Designing a minibinder against a Desulfurococcaceae cell division protein

The target is a cell division protein from the archaeal family Desulfurococcaceae, or possibly one domain of it.

Target sequence: MFKRNDPLRKAFETLYTVRLFRDRVSRLYNRLDERKNELRARMLLLESRGESYLAKRYAEETVKLEGLLKNLATIQLVLDKVDIALQHAIVIREFNTLVLELKPLIEDLSKLPLIKNVPEMGLLLADLEESVRELAELQTSPPSITYSAPSTSEVKAVLEEAREALKKRLEPTT

The binder is a 63-residue miniprotein that meets it with two helices.

Starting sequence: MSPAQRARFDAVDRALAENFAETDEHVRTREQFSPEDRKREYNRLFEVAEDLLDQRQAILAEN

Co-folded model of the target and the binder:
């Protein structure tokens, strides 16, 4: 079966990839949140028994999990905005602005320790990057001037918000 | 846009929103499908979306 060499089909595939990535981030978030709650319960029990040294170790691990959960929440926010932008681009059939704004966002995502250190997350980002690259290759020319739709500026604005949120996680400590 | 055109446009937009929601549900439940059934359902969802987008474009092209 031959697939059409069609930017719309590729954009729909890209949306599917984003949603799979977001789903997997959500599942990891839930698993780590459950572990955090479990460790907190153990910490409180140990504290009630006067086992302060052991309770402190669980408290330290709980704080580490809270940090990871904040990073995952940021990735979820970014992927939510990518999803919105992609749906909008699909509806108006205008992919040039989308591709231009997604490339630097994907680069910034690749710098996150979670992406580097969790193989499934790295593979999902690689799949997204390849999908965006393939979409970019299918752009034969800018669409004829179609009233420079306000929708393309909206795609750019949404993805700029995503990038701003991500930069907060990438800022080095002073 | 005439009231009849607006009604058709709104119906297409509602169907698109349902299609995007259905695609999201398919992603969330993908482990319940064989690889072959996943691909079949994905292709069905895309073909519905493409048809709706073509209808949307045709309505906008009417004077």
């Amino acid at each position: 079966m031959f697939k059409r060499n069609d930017p719309l089909r590729k954009a729909f595939e890209t949306l599917y990839t984003v949603r799979l990535f977001r789903d997997r981030v959500s599942r990891l978030y839930n698993r780590l949140d459950e572990r955090k709650n479990e460790l907190r319960a153990r910490m409180l029990l140990l504290e009630s028994r006067g086992e302060s040294y052991l309770a402190k170790r669980y408290a330290e691990e709980t704080v580490k999990l809270e940090g990871l959960l904040k990073n995952l929440a940021t990735i979820q926010l970014v992927l939510d905005k990518v999803d919105i932008a992609l749906q909008h681009a699909i509806v108006i059939r205008e992919f040039n602005t989308l591709v231009l704004e997604l490339k630097p966002l994907i680069e910034d995502l690749s710098k996150l320790p979670l992406i580097k250190n969790v193989p499934e997350m790295g593979l999902l980002l690689a799949d997204l990057e390849e999908s965006v690259r393939e979409l970019a290759e299918l752009q034969t020319s800018p669409p004829s001037i179609t009233y420079s739709a306000p929708s393309t500026s909206e795609v750019k604005a949404v993805l700029e918000e995503a990038r701003e949120a991500l930069k907060k996680r990438l800022e080095p400590t002073t | 846009m005439s009231p009849a055109q607006r009604a058709r446009f709104d119906a297409v937009d509602r169907a698109l929103a349902e299609n995007f929601a259905e695609t999201d549900e398919h992603v969330r439940t993908r482990e319940q499908f064989s690889p072959e059934d996943r691909k079949r359902e994905y292709n069905r969802l895309f073909e519905v979306a493409e048809d709706l987008l073509d209808q949307r474009q045709a309505i906008l092209a009417e004077n």

The site on the target is mostly helical. It combines nonpolar and aromatic residues (Leu8, Phe12, Leu15, Tyr16, Leu20, Ile90 and Val91) with charged ones, including Arg9, Arg19, Arg22, Arg27 and, in a loop, Arg93. All structures and outcomes here are computed predictions rather than measurements. Each step makes one or more replacements in the parent, the best binder so far, and is compared with it.

1. What happens on changing binder leucine 53 to valine? Predicted binding is improved, and this variant becomes the parent. Leu53 lies against target Leu8, Ile90 and Val91, whereas valine touches Ile90 and Arg93. Binder Leu16 now reaches target Val91, and binder Phe20 reaches target Ile90, so the shorter side chain may let its neighbours settle closer.

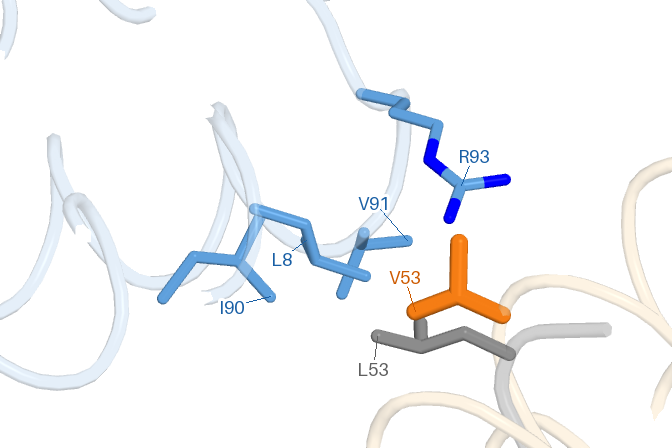
Leucine 53 to valine, with the old side chain in gray, the new one in orange, and target Leu8, Ile90, Val91 and Arg93 in blue. Dashes in these pictures mark polar contacts in a single prediction; some don't hold up in repeat predictions, and the text doesn't count them.

2. What comes of changing aspartate 13 to tyrosine, leucine 45 to phenylalanine and glutamate 47 to aspartate? Together they improve predicted binding, and all are carried forward. Tyr13 meets target Val91, where aspartate had no steady partner. Phe45 keeps leucine's contact with target Phe12, and Asp47 only grazes target Arg9. More aromatic surface against nonpolar residues is a plausible benefit, but no single replacement can be credited.

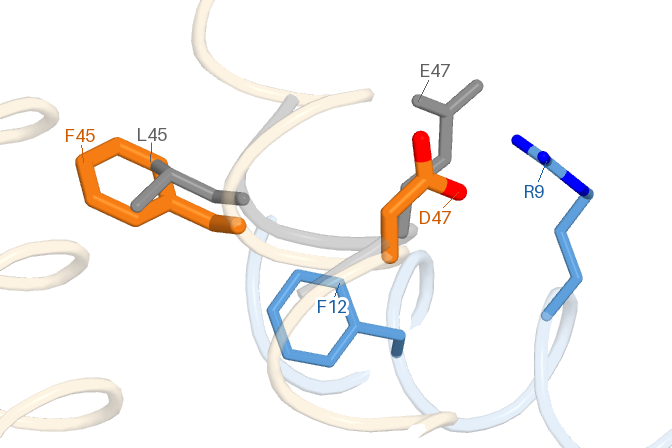
Leucine 45 to phenylalanine and glutamate 47 to aspartate, with target Arg9 and Phe12.

3. How does the binder fare with arginine 38 to glutamine, tyrosine 42 to valine and phenylalanine 45 to leucine? Predicted binding is reduced, so the parent stays. Position 38 has no steady contact either way. Val42 keeps target Tyr16 but loses Phe12 and Glu13, including a hydrogen bond to the latter's backbone, while Leu45 still touches target Phe12. Thinner cover over that ring may be the cost, though the replacements are not separated.

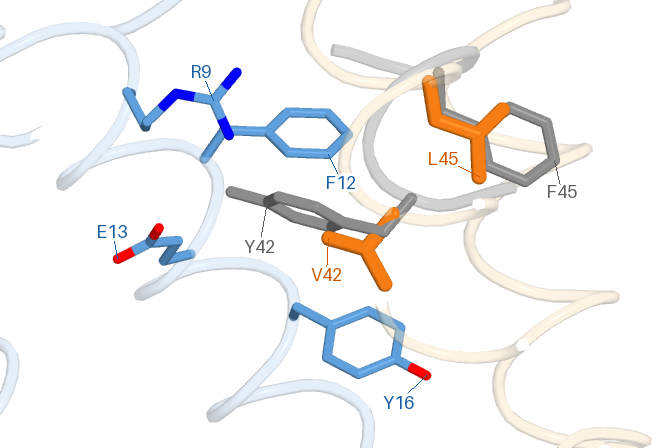
Tyrosine 42 to valine and phenylalanine 45 to leucine, with target Arg9, Phe12, Glu13 and Tyr16.

4. What does arginine 30 to isoleucine do? It leaves predicted binding essentially unchanged and is not kept. Arg30 rests on target Leu20 but sits near the like charge of target Arg24. Isoleucine removes that charge and only brushes target Tyr16 and Leu20, so relieved repulsion and looser contact may cancel, or neither may matter much.

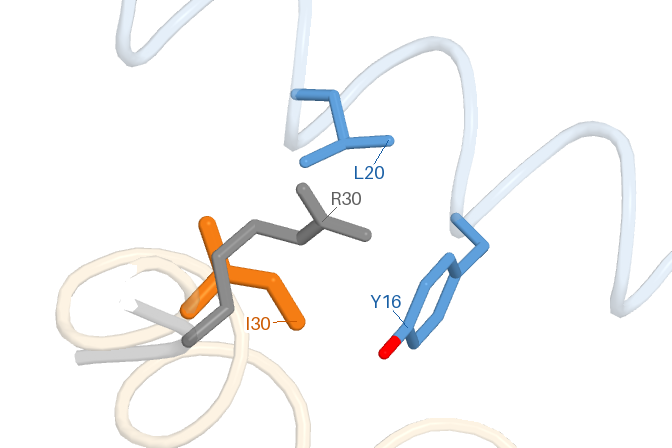
Arginine 30 to isoleucine, beside target Tyr16 and Leu20.

5. What if arginine 30 to isoleucine is combined with tyrosine 13 to phenylalanine and tyrosine 42 to leucine? Predicted binding is about the same, and the parent stands. Position 13 loses target Val91, and Ile30 again makes only glancing contact. Leu42 gives up target Glu13 but holds Phe12 and Tyr16, which suggests that the tyrosine's hydrogen bond is dispensable.

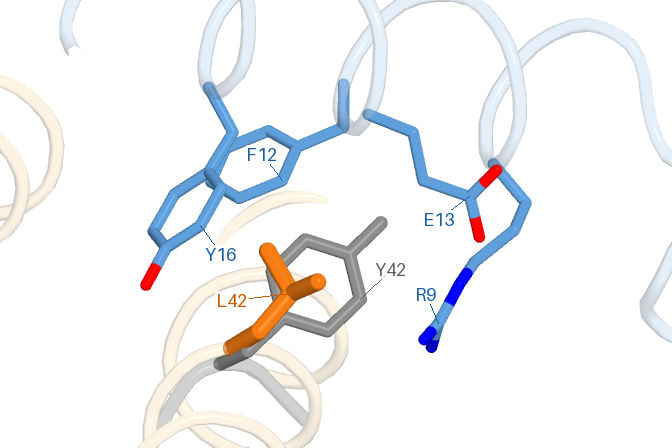
Tyrosine 42 to leucine, with target Arg9, Phe12, Glu13 and Tyr16.

6. What is the effect of aspartate 47 to tyrosine? Predicted binding hardly moves, and Asp47 stays. Tyrosine turns a faint contact with target Arg9 into a hydrogen bond. Such bonds must compete with water, which may explain why this one brings no clear gain.

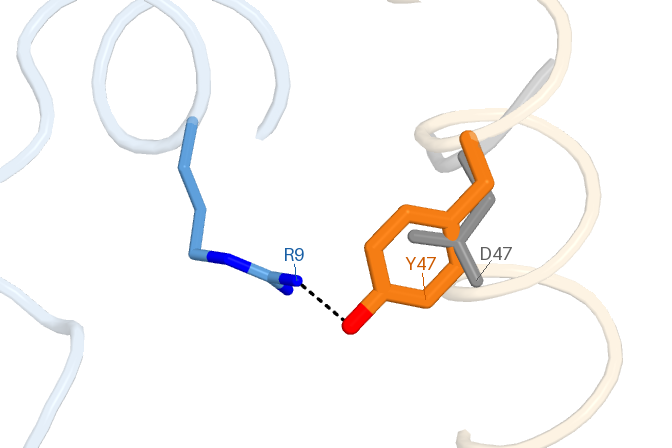
Aspartate 47 to tyrosine, beside target Arg9.

7. What follows from aspartate 47 to leucine, aspartate 54 to serine and arginine 56 to tyrosine? Predicted binding is greatly reduced, and the set is dropped. Leu47 has no steady partner, Ser54 loses aspartate's salt bridge to target Arg93, and Tyr56 keeps target Val91 but not Ile92. Binder Phe20 also parts from target Val91. A weaker hold around the target's Arg93 loop is a likely cause, though the blame cannot be divided.

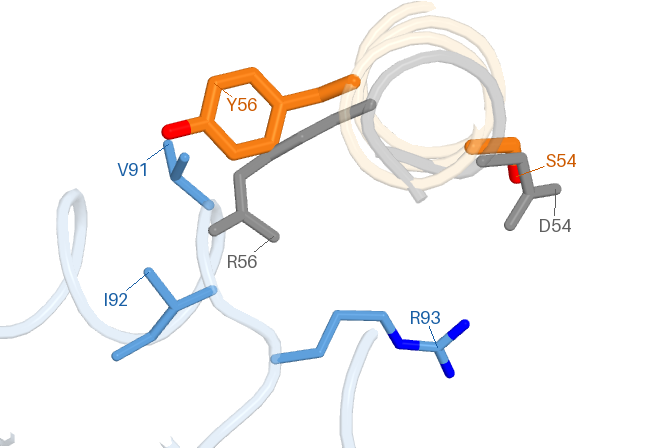
Arginine 56 to tyrosine and aspartate 54 to serine, with target Val91, Ile92 and Arg93.

8. How do arginine 28 to glutamate, asparagine 43 to threonine and phenylalanine 46 to alanine fare together? They sharply reduce predicted binding and are discarded. Position 28 stays marginal near target Arg27, and Thr43 loses a hydrogen bond to target Arg9. Phe46 spans target Leu8, Arg9 and Phe12, whereas alanine reaches only Phe12. Removing the ring may leave a gap, and new salt bridges from binder Asp47 and Glu50 to target Arg9 do not offset the combined losses.

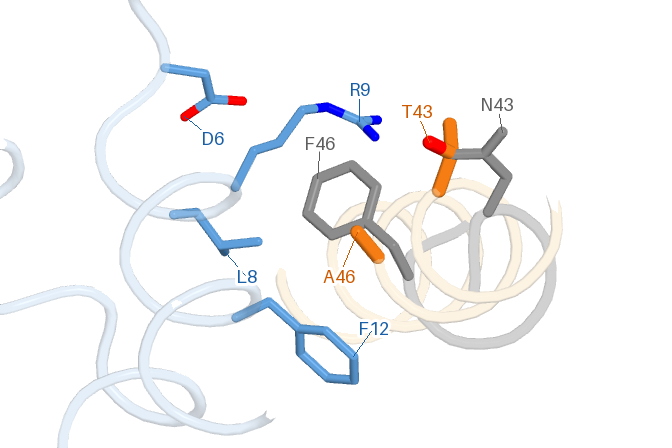
Phenylalanine 46 to alanine and asparagine 43 to threonine, with target Asp6, Leu8, Arg9 and Phe12.

9. What happens with phenylalanine 20 to valine? Predicted binding is greatly reduced, so Phe20 stays. Its ring sits among target Phe12, Leu15, Gln87, Ile90 and Val91, and it has a backbone hydrogen bond with target Arg19. The valine variant cannot be placed reliably on the target, so its contacts are unknown. Valine is probably too short to bridge these two stretches of helix.

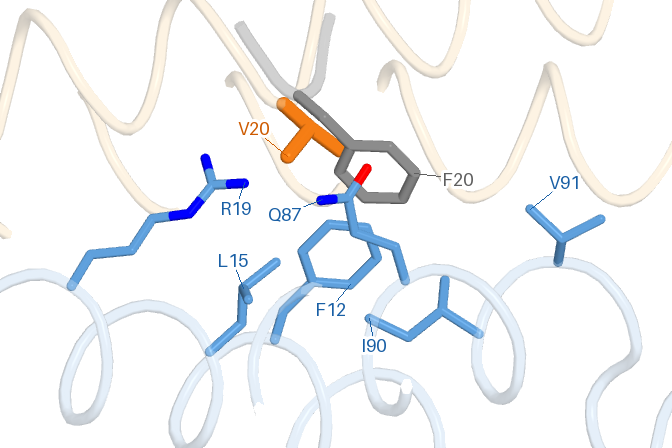
Phenylalanine 20 to valine, with target Phe12, Leu15, Arg19, Gln87, Ile90 and Val91.

10. What does glutamine 57 to tryptophan bring? It reduces predicted binding and is not kept. Glutamine lightly touches target Ile92 and Arg93, while tryptophan leans on target Ser148 instead. The bulky ring may fit this edge poorly, but the contacts do not clearly explain the loss.

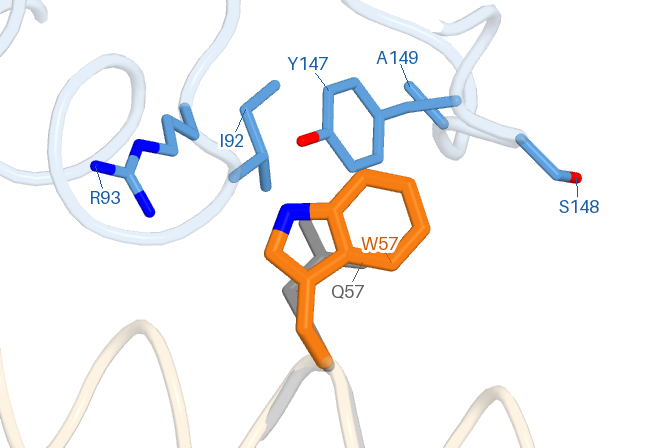
Glutamine 57 to tryptophan, with target Ile92, Arg93, Tyr147, Ser148 and Ala149.

11. How does the binder respond to alanine 49 to leucine? Predicted binding is improved, making this the new parent. Alanine touches only target Phe12, while leucine also reaches Ile90, probably filling nonpolar space between them. Binder Arg56 gains a hydrogen bond to the backbone of target Val91. The improvement comes even though binder Phe20 loses target Phe12 and Ile90, and binder Asn43 loses its bond to target Arg9.

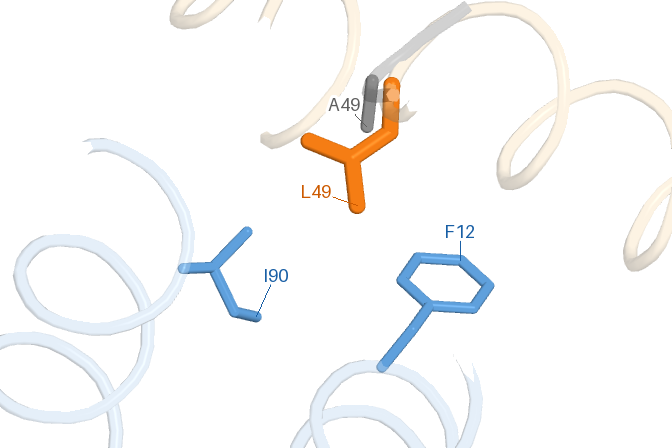
Alanine 49 to leucine, with target Phe12 and Ile90.

12. What does tyrosine 42 to leucine do on its own? Predicted binding is effectively unchanged, and the parent keeps Tyr42. As in step 5, leucine retains target Phe12 and Tyr16 and lets go of Glu13. A nonpolar side chain without a ring seems sufficient here.

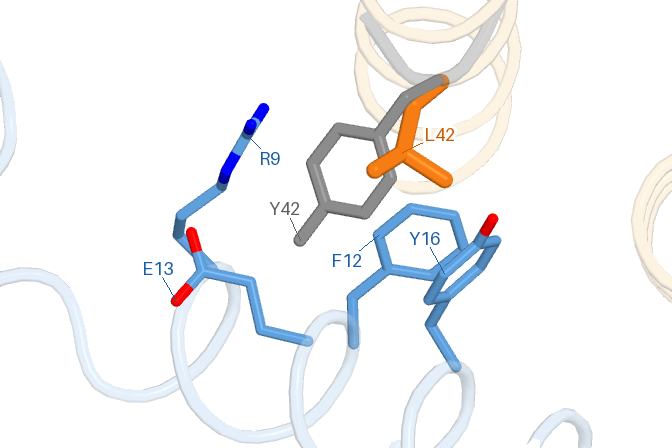
Tyrosine 42 to leucine, near target Arg9, Phe12, Glu13 and Tyr16.

13. What results from tyrosine 13 to asparagine, histidine 26 to phenylalanine and tyrosine 42 to valine? Predicted binding stays about level, and none is adopted. Asn13 loses target Val91, Phe26 meets target Tyr16 as histidine does, and Val42 keeps only that same tyrosine. Since Val42 is tolerated here, the loss in step 3 may owe more to position 45, although the parent and the accompanying replacements differ.

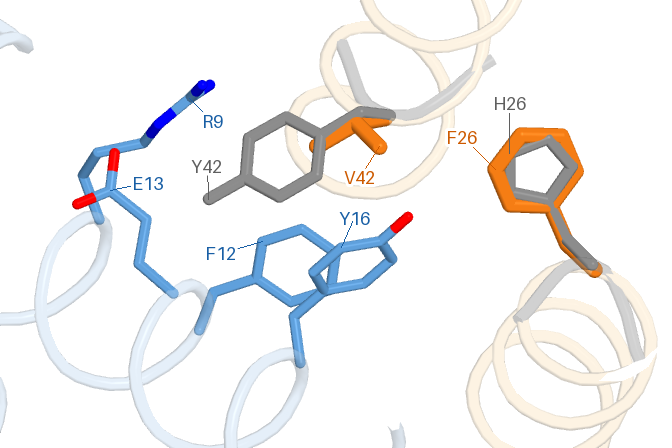
Tyrosine 42 to valine and histidine 26 to phenylalanine, with target Arg9, Phe12, Glu13 and Tyr16.

14. What about aspartate 24 to tryptophan, valine 53 to isoleucine and arginine 56 to tryptophan? Predicted binding is strongly reduced, and the parent remains. Trp24 lies against target Arg19 and Asp23 but forfeits the salt bridge to Arg22. Ile53 adds target Leu8. Trp56 still touches target Val91, but loses the hydrogen bond to its backbone and the contact with Ile92. Lost polar interactions or added bulk could be responsible, and this step cannot tell them apart.

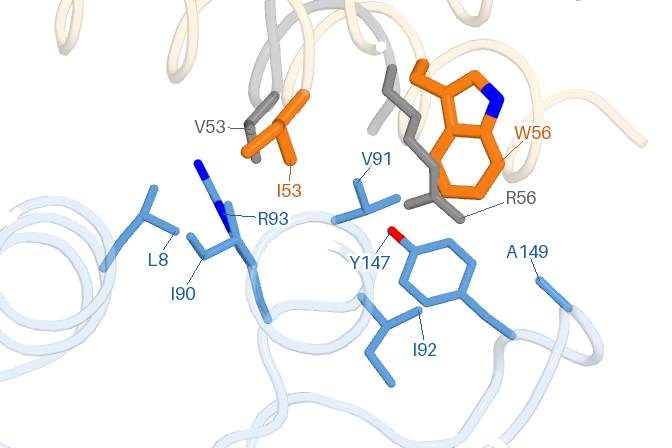
Valine 53 to isoleucine and arginine 56 to tryptophan, with target residues including Leu8, Ile90, Val91, Ile92 and Arg93.

15. What is the effect of phenylalanine 46 to leucine? Predicted binding is roughly unchanged, and Phe46 stays. Leucine loses target Leu8 but keeps Arg9 and Phe12, while binder Glu50 gains a salt bridge to target Arg9. Unlike the alanine in step 8, leucine may be large enough to cover most of this patch.

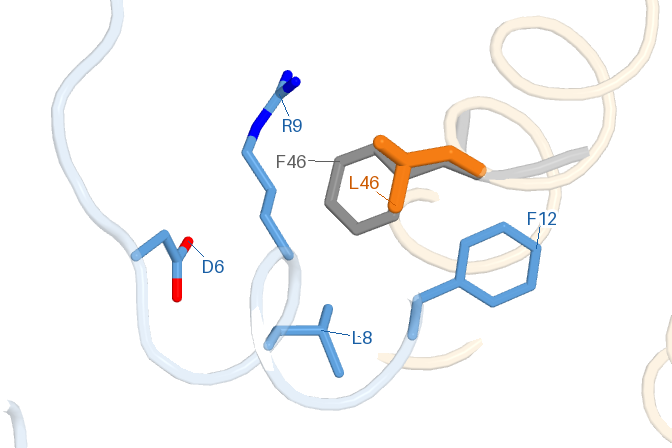
Phenylalanine 46 to leucine, with target Asp6, Leu8, Arg9 and Phe12.

16. How does glutamate 31 to tryptophan fare? There is no clear change in predicted binding, and the replacement is set aside. A salt bridge with target Arg27 gives way to a slight touch, suggesting that this charge pair contributes little.

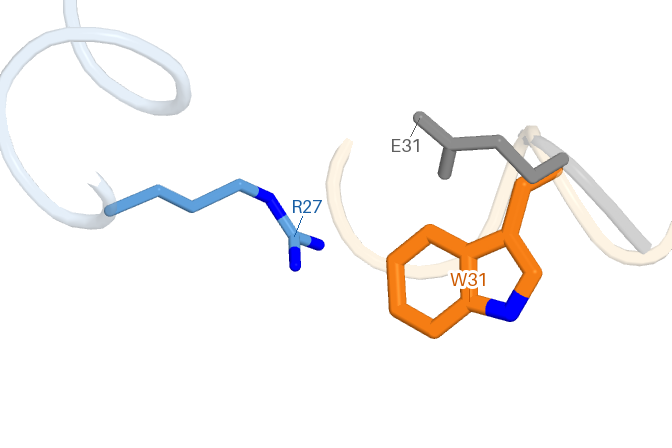
Glutamate 31 to tryptophan, beside target Arg27.

17. What comes of histidine 26 to methionine? Predicted binding is much the same, so His26 remains. Methionine rests against target Tyr16, as histidine does and as phenylalanine does in step 13. That contact appears to accept quite different side chains.

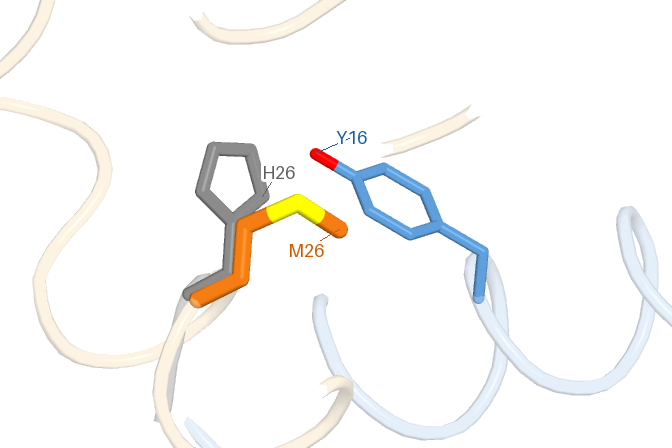
Histidine 26 to methionine, beside target Tyr16.

18. What happens with arginine 30 to methionine? It leaves predicted binding essentially unchanged and is not kept. Both long side chains lie against target Leu20. Together with step 4, this suggests that charge at position 30 matters little.

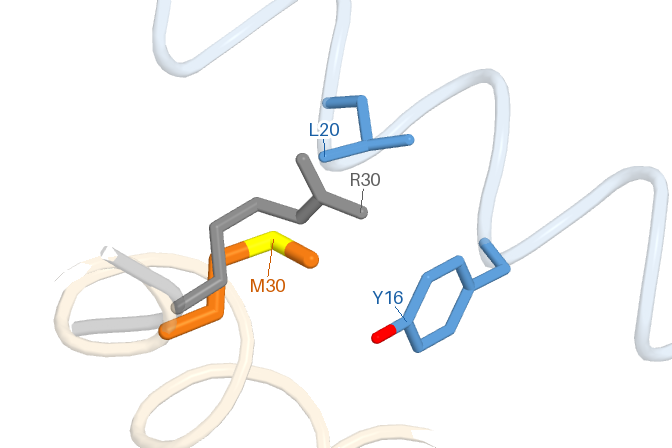
Arginine 30 to methionine, with target Tyr16 and Leu20.

19. What follows from arginine 28 to tryptophan, phenylalanine 46 to aspartate and aspartate 54 to glutamine? Predicted binding is greatly reduced, and the parent stands. The binder shifts on the target, and none of the new side chains finds a steady partner. Gone are the backbone hydrogen bond with target Arg27, the cover over its Leu8, Arg9 and Phe12, and the salt bridge to its Arg93. A charge facing a largely nonpolar patch is probably costly, but its share is not isolated.

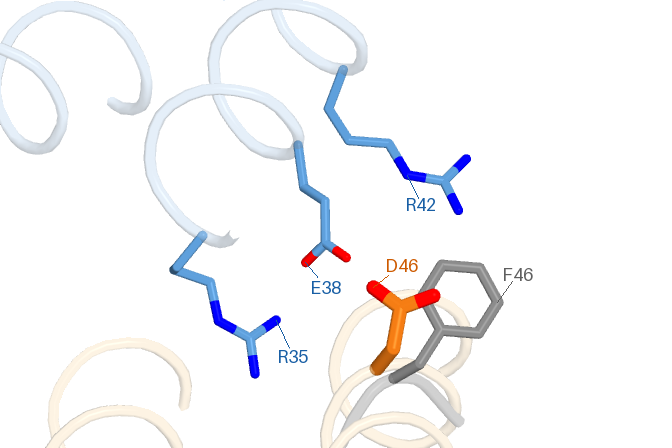
Phenylalanine 46 to aspartate, with the old binder laid onto the new pose and target Arg35, Glu38 and Arg42 drawn.

The best design is the one from step 11, whose predicted binding is greatly improved over the start. It carries aspartate 13 to tyrosine, leucine 45 to phenylalanine, glutamate 47 to aspartate, alanine 49 to leucine and leucine 53 to valine.

Final sequence: MSPAQRARFDAVYRALAENFAETDEHVRTREQFSPEDRKREYNRFFDVLEDLVDQRQAILAEN

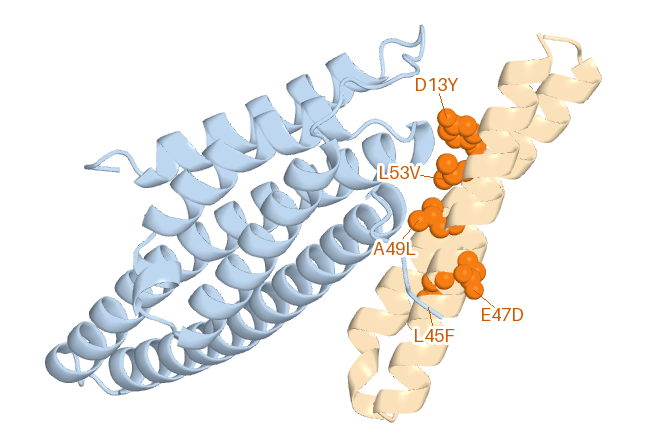
The whole final complex, with the target in pale blue, the binder in pale orange and the side chains that differ from the start as orange spheres.

The predictions favor a closely fitted nonpolar core over target Phe12, Leu15, Ile90 and Val91. Single replacements give the clearest preferences in the binder: phenylalanine over valine at 20, leucine over alanine at 49, and valine over leucine at 53. Size therefore has to suit each spot. Position 46 accepts phenylalanine or leucine, and position 42 tyrosine or leucine, while support for Phe45 comes only from combined replacements.

Around that core, the predictions favor keeping binder Asp24 and Asp54 opposite target Arg22 and Arg93, and binder Arg56 against target Val91 and Ile92, although these too are changed only in groups. Binder positions 26, 30, 31 and 47 tolerate the single replacements tried, without gain. The changes to avoid are shrinking Phe20 and placing tryptophan at 57 and, less certainly, putting a tiny or charged residue at 46, an aromatic ring at 56, or a neutral residue in place of the aspartates at 24 and 54.